# Minibinder mutations against a Thermosporothrix acyl-CoA thioester hydrolase

The target was an acyl-CoA thioester hydrolase from Thermosporothrix, or possibly one domain of it, and the binder was a 66-residue minibinder.

Target sequence: MVLKARAIIPVRFVECDPMGVVHHSHYFVWYEIGRVTLAKQIGLNLEALPDGSTLHFPVVTCSSHFRVSARYGDIVEVETVLKKPVKARFDFTYRVYRQQGHQLLTEGASSHVLMRTDGRILFHLPPHISDQIERYLAETEHTSQAKKA

Starting binder: GESPEEQARRFLAAFEGNQLLLSAFANVFDEGEDDEEIRRKLRETLREALPGFSDEVIEILLERFQ

Computed backbone of the complex, before any changes:
């Protein structure tokens, strides 16, 4: 069971210093793009409860290990993995590759919780979120079986 | 005197109060533990981080977790 997505991101000129090297702060933006991409792929709604009330999805920790710099002209692939949640804590890992050659550039991680507008921190997964994850995992298995024809 | 509820409310009105609760939750969370065990760890973590708060205040703060 794998909750994983890939985002393809061309490095933008504005992300680079005069030497064409990407400043390390932009990797955290790429991580955010990665988790948004994964959430959309799953059909995961982290921004609202079924009654329409707002959920907040604050980052509690975020980290990165920088191995090789991305440069202007690169296309990067952000591989984002969500550990299947048990409670309302979301742990993501990230790997950023230069698309050409599939060279690992960085590894990252982040942890998140769900919070209501009134500051209440959710302890349990809202049922709509667990249902969205289970539906996605079931559909992925069904698609793999259908492809064997 | 300030009631435990008023003390908790004042603490939670500050940005640092919310950040402490978020950090405590993230740090005690363990896969597969039941709610009572996680709540016990939260209580211990909050007591250690907030030694000036009574047990009554700590319990009110724990009500934030649902």
């Amino acid at each position: 069971m794998v909750l994983k997505a890939r985002a393809i991101i061309p490095v933008r000129f504005v992300e680079c210093d005069p030497m064409g090297v990407v400043h390390h702060s932009h990797y955290f933006v790429w991580y955010e793009i990665g988790r948004v991409t994964l959430a959309k792929q799953i059909g995961l709604n982290l921004e609202a409860l079924p009654d329409g009330s707002t959920l907040h999805f604050p980052v509690v920790t975020c980290s990165s290990h920088f191995r090789v710099s991305a440069r202007y002209g690169d296309i990067v692939e952000v591989e984002t993995v969500l550990k299947k949640p048990v409670k309302a804590r979301f742990d993501f890992t990230y790997r950023v590759y230069r698309q050409q050659g599939h060279q690992l550039l960085t590894e990252g991680a982040s942890s998140h919780v769900l919070m209501r507008t009134d500051g209440r921190i959710l302890f349990h997964l809202p049922p709509h979120i667990s249902d969205q994850i289970e539906r996605y995992l079931a559909e992925t298995e069904h698609t793999s079986q259908a492809k064997k024809a | 005197g300030e009631s435990p509820e008023e003390q908790a409310r004042r603490f939670l009105a500050a940005f640092e109060g919310n950040q402490l609760l978020l950090s405590a939750f993230a740090n005690v969370f363990d896969e597969g533990e039941d709610d009572e065990e996680i709540r016990r760890k939260l209580r211990e973590t909050l007591r250690e981080a907030l030694p000036g708060f009574s047990d009554e205040v700590i319990e009110i703060l724990l009500e934030r977790f649902q």

The site combined hydrophobic target residues (Pro58, Val60, Val113, Ile121, Phe123) with basic loop residues (Lys87, Arg89, Arg120). All structures were computed, and changes in binding reflect a model's assessment of each interface rather than measurements. Each design mutated the best binder so far, called the working design.

## F29V

Binder Phe29, in a loop, packed against target Lys87 and Arg89. Replacing it with valine increased predicted affinity, and the mutation was kept. Val29 retained both contacts and added target Val86, while binder Asp30 gained a salt bridge to Arg89. The smaller side chain may have let the loops fit more closely.

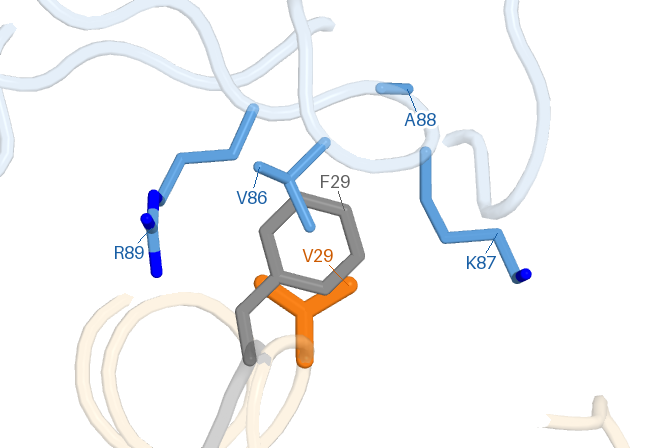
F29V beside target Val86, Lys87, Ala88 and Arg89, with the old side chain gray, the new one orange and target residues blue. These views use one predicted model apiece and draw its polar contacts as dashes; the text counts only contacts that most of the models share.

## D35W

In helix 3, binder Asp35 formed a salt bridge with target Lys87, hydrogen-bonded to His124 and touched Phe123. Tryptophan was predicted to destabilize the complex and was dropped. The model could not place this binder reliably, but a bulky, uncharged ring plausibly suited these polar partners poorly.

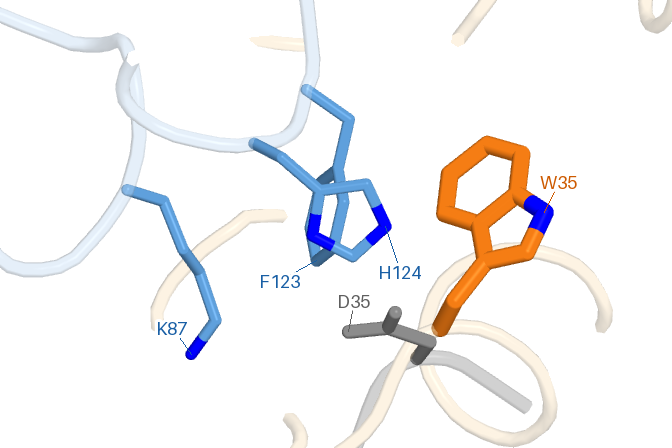
D35W near target Lys87, Phe123 and His124.

## A26V and D30S

Binder Ala26, in helix 2, touched target Val60 and made a backbone hydrogen bond to Arg89, the salt-bridge partner of Asp30. Predicted affinity rose with the two mutations, and both were carried forward. Val26 kept alanine's contacts and also packed against Arg89, while Ser30 only grazed target Val86. Added packing may have outweighed the lost charge pair, although neither mutation was tested alone.

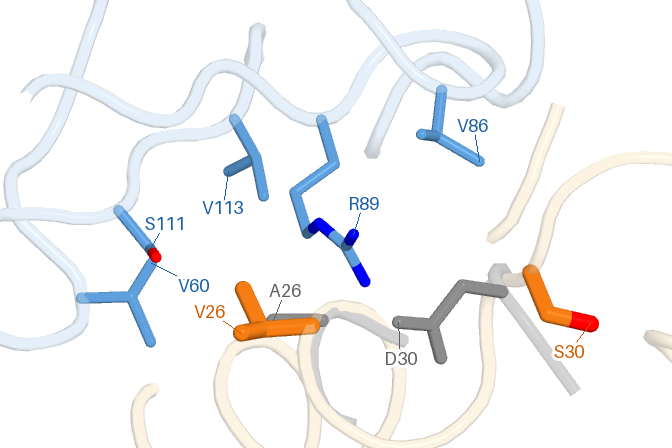
A26V and D30S with target Val60, Val86, Arg89, Ser111 and Val113.

## F65Y and Q66R

At the binder's C-terminus, Phe65 contacted target Ile121 and Phe123, while Gln66 lay against Arg120 and paired its backbone with Ile121. These mutations lowered predicted affinity and were discarded. Tyr65 lost Phe123, and Arg66 put a positive charge beside target Arg120. Either could have been responsible.

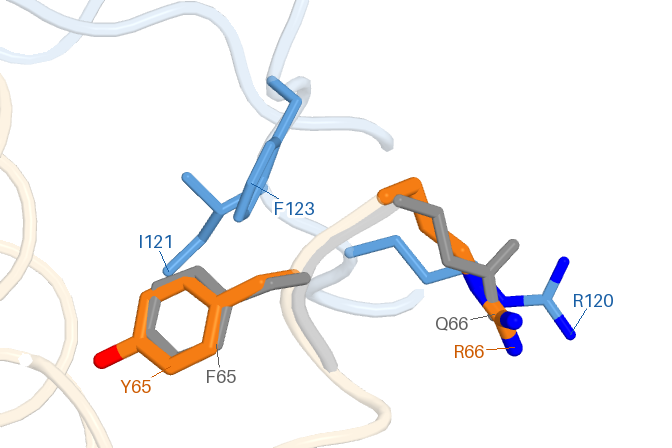
F65Y and Q66R beside target Arg120, Ile121 and Phe123.

## V26L and F65W

Binder Val26 packed against target Val60 and Arg89, and Phe65 against Ile121 and Phe123. Enlarging both was predicted to destabilize the complex greatly, so the working design stood. No dependable binding geometry emerged, leaving crowding at either position as only a possibility.

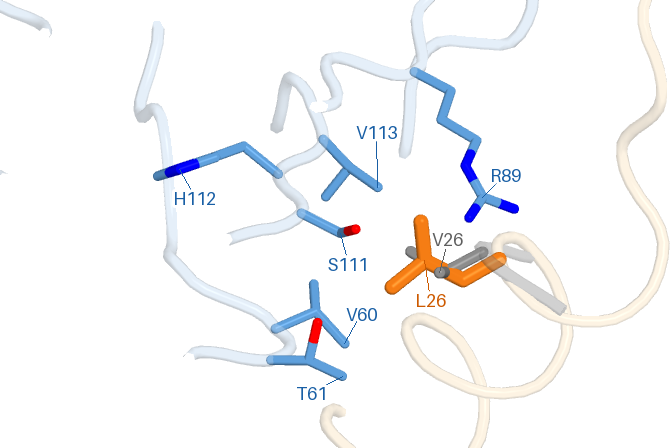
V26L among target Val60, Thr61, Arg89, Ser111, His112 and Val113.

## L21T and R64M

Binder Leu21 only brushed target Ile121. Arg64, in helix 4, hydrogen-bonded to the backbone of target Asp118 and Gly119 and paired its own backbone with Ile121. Predicted affinity fell sharply, and neither mutation was kept. The binder's position became uncertain. Methionine cannot supply arginine's side-chain hydrogen bonds, and threonine may have weakened helix 2.

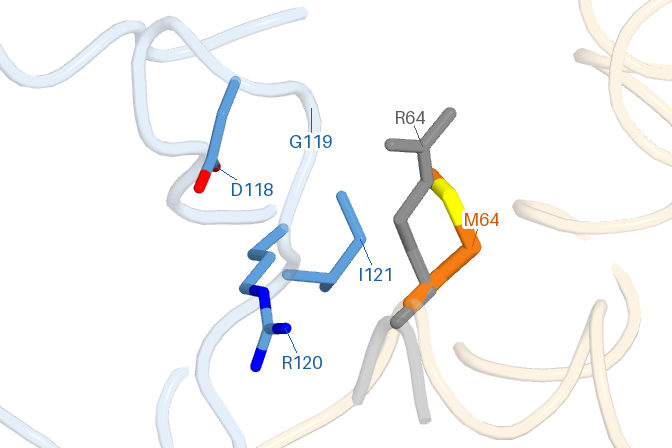
R64M near target Asp118, Gly119, Arg120 and Ile121.

## L42I and R64G

Binder Leu42, in helix 3, rested on target Phe123, while Arg64 held the loop at Asp118 and Gly119. This pair decreased predicted affinity and was set aside. Ile42 scarcely reached Phe123, binder Arg39 lost that ring, and Gly64 kept only the backbone bond to Ile121. Losses at either site could explain the decrease.

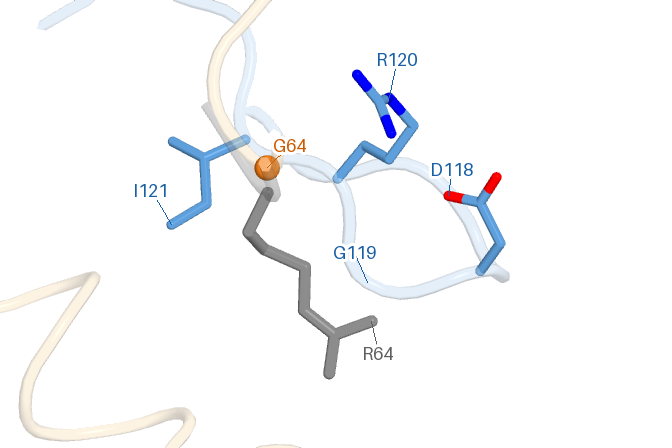
R64G beside target Asp118, Gly119, Arg120 and Ile121.

## L22M and E33D

Binder Leu22, in helix 2, contacted target Pro58, Val60 and Ile121, and loop residue Glu33 made a backbone hydrogen bond to Lys87. The pair was predicted to stabilize the complex and entered the working design. Met22 additionally reached Val113, and binder Phe25 gained Ala88 and Arg89 while losing Ile121. Asp33 made little contact, so flexible methionine's fit to the hydrophobic patch was the likelier, though unisolated, cause.

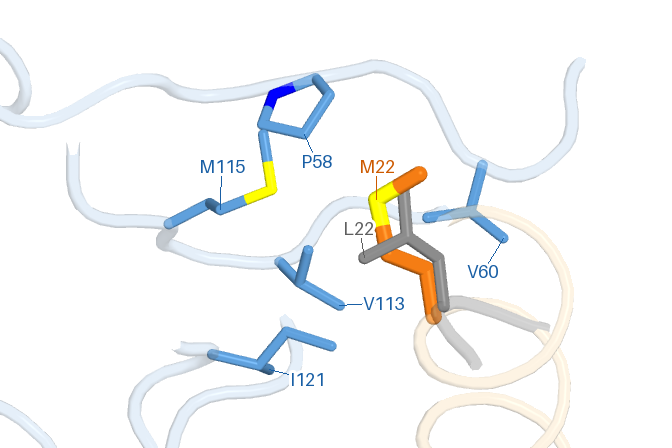
L22M among target Pro58, Val60, Val113, Met115 and Ile121.

## S23Q and I38L

Binder Ser23 hardly touched target Val60, whereas Ile38, in helix 3, packed against Lys87 and Phe123. Predicted affinity increased, and both mutations were retained. Gln23 packed against Val60, binder Gln19 hydrogen-bonded to its backbone, and Met22 reached target Met115. Leu38 kept only Phe123, and Asp35 lost its salt bridge. Better seating of helix 2 may have outweighed these losses.

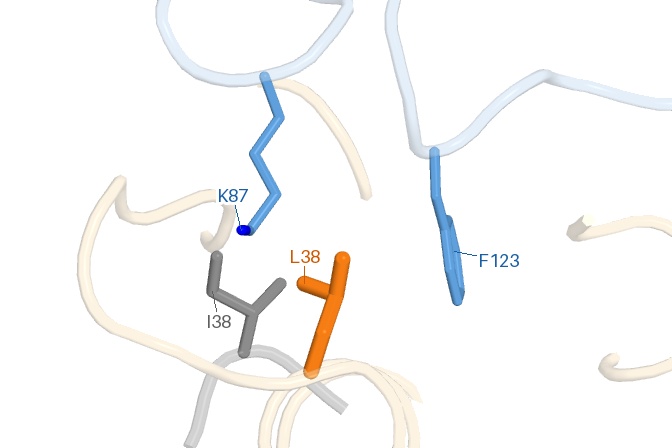
I38L near target Lys87 and Phe123.

## A14T and N18M

Neither binder Ala14, in a loop, nor Asn18, in helix 2, contacted the target consistently. Mutating both was predicted to stabilize the complex, and this became the working design. Thr14 still made no stable contact, but Met18 packed against target Met115 and Gly119. Extending the hydrophobic face probably helped, though the two effects were not separated.

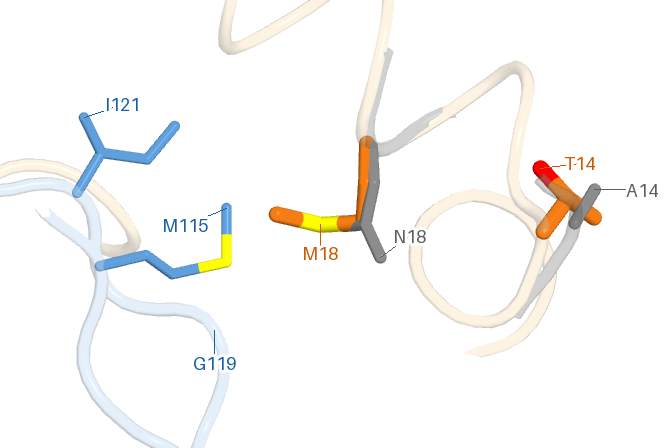
A14T and N18M, shown with target Met115, Gly119 and Ile121.

## L42F and F65Y

Binder Leu42 and Phe65 both touched target Phe123, with Phe65 also on Ile121. A large drop in predicted affinity ruled out this combination. Phe42 retained the ring contact, but Tyr65 again lost it, and binder Gln66 lost its packing on Leu122 and its backbone bond to Phe123. The added bulk may have displaced the C-terminus.

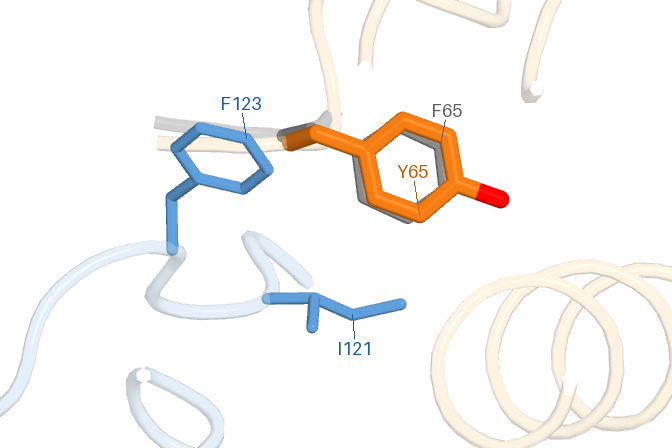
F65Y beside target Ile121 and Phe123.

## E31R

Binder Glu31, in a loop, made hydrogen bonds with target Lys87. Reversing its charge left predicted affinity about unchanged, and glutamate stayed. Arg31 bonded instead to the backbone of target Lys84 and Pro85 and packed against Lys84 and Val86. These gains may have been offset by the lost bonds and repulsion from Lys84.

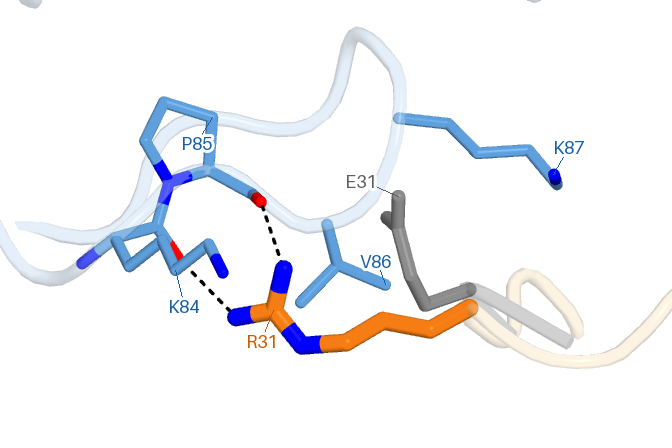
E31R with target Lys84, Pro85, Val86 and Lys87.

## F65W

Binder Phe65 lay against target Ile121 and Phe123. On its own, tryptophan decreased predicted affinity and was not adopted. Trp65 kept both partners, so the contacts did not explain the result.

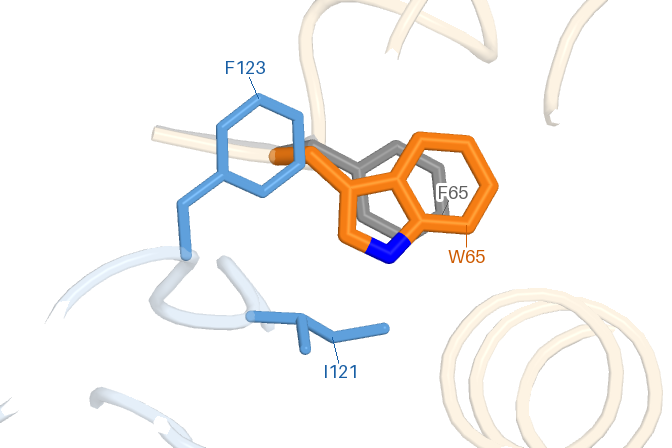
F65W against target Ile121 and Phe123.

## V26I and S30D

Binder Val26 contacted target Val60 and Arg89, while Ser30 skimmed Val86 and Lys87. The predicted stability of the complex was essentially unaffected, and the working design remained. Ile26 added Ser111 and Val113, and Asp30 stayed peripheral without regaining its salt bridge. Position 26 appeared to tolerate either β-branched residue, but extra contacts brought no evident net benefit.

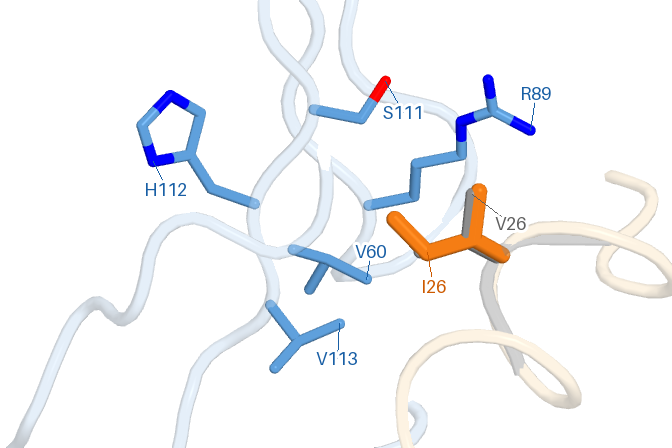
V26I among target Val60, Arg89, Ser111, His112 and Val113.

## S30I and F65R

Binder Ser30 lay at the edge of target Val86 and Lys87, and Phe65 packed against Ile121 and Phe123. The mutations were predicted to destabilize the complex severely and were rejected. Ile30 remained marginal, Arg65 made no lasting contact, and binder Asp35 and Arg39 lost Phe123. Putting a charge in place of a hydrophobic ring was the more probable cause.

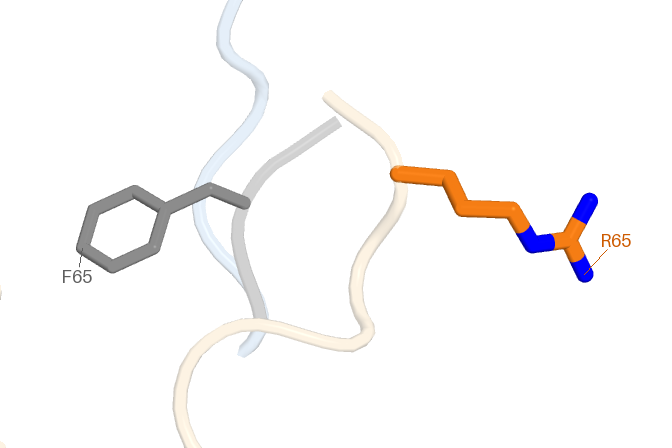
F65R, with the old binder superimposed on the new pose and no target residue near enough to draw.

## L42Y

Binder Leu42 packed against target Phe123. Tyrosine alone caused a steep decrease in predicted affinity, so leucine was retained. Tyr42 had no consistent target contact, and binder Asp35 lost its packing on Phe123 and His124. The larger, more polar ring probably disturbed how helix 3 met the target.

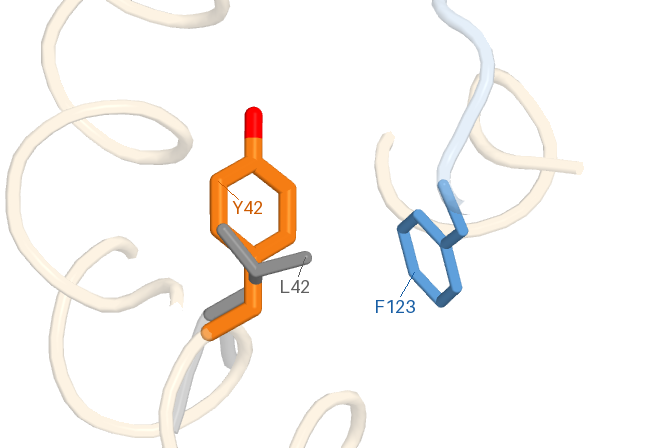
L42Y near target Phe123.

## The final design

The best design was the one completed by A14T and N18M, which also carried F29V, A26V, D30S, L22M, E33D, S23Q and I38L. Its predicted affinity was far higher than that of the starting binder, and its interface was modelled with confidence.

Final binder: GESPEEQARRFLATFEGMQLLMQAFVNVVSEGDDDEELRRKLRETLREALPGFSDEVIEILLERFQ

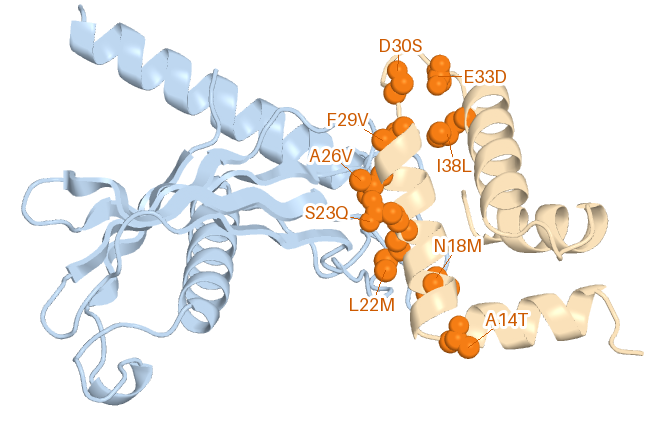
The final complex, with the target pale blue, the binder pale orange and side chains that differ from the start as orange spheres.

## What the predictions favored

The predictions favored a hydrophobic face on binder helix 2. Met18 and Met22 covered the target patch around Val60, Val113 and Met115, Phe25 reached from Arg89 to Phe123, and position 26 took valine or isoleucine. Gln19 and Gln23 flanked this face at target Val60, and compact Val29 suited the target's Val86–Arg89 loop.

Target Phe123 was best surrounded by binder Leu38, Arg39, Leu42 and Phe65, with polar Asp35 bonding to His124. Binder Arg64 and Gln66 held the target's Arg116–Phe123 segment through side-chain and backbone hydrogen bonds. Binder positions 30 and 31 appeared more tolerant.

The clearest mutations to avoid were D35W, L42Y and F65W, each of which lowered predicted affinity alone. Tyrosine or arginine at 65, isoleucine or phenylalanine at 42, leucine at 26, threonine at 21, arginine at 66 and replacement of Arg64 were also disfavored, although only in combinations.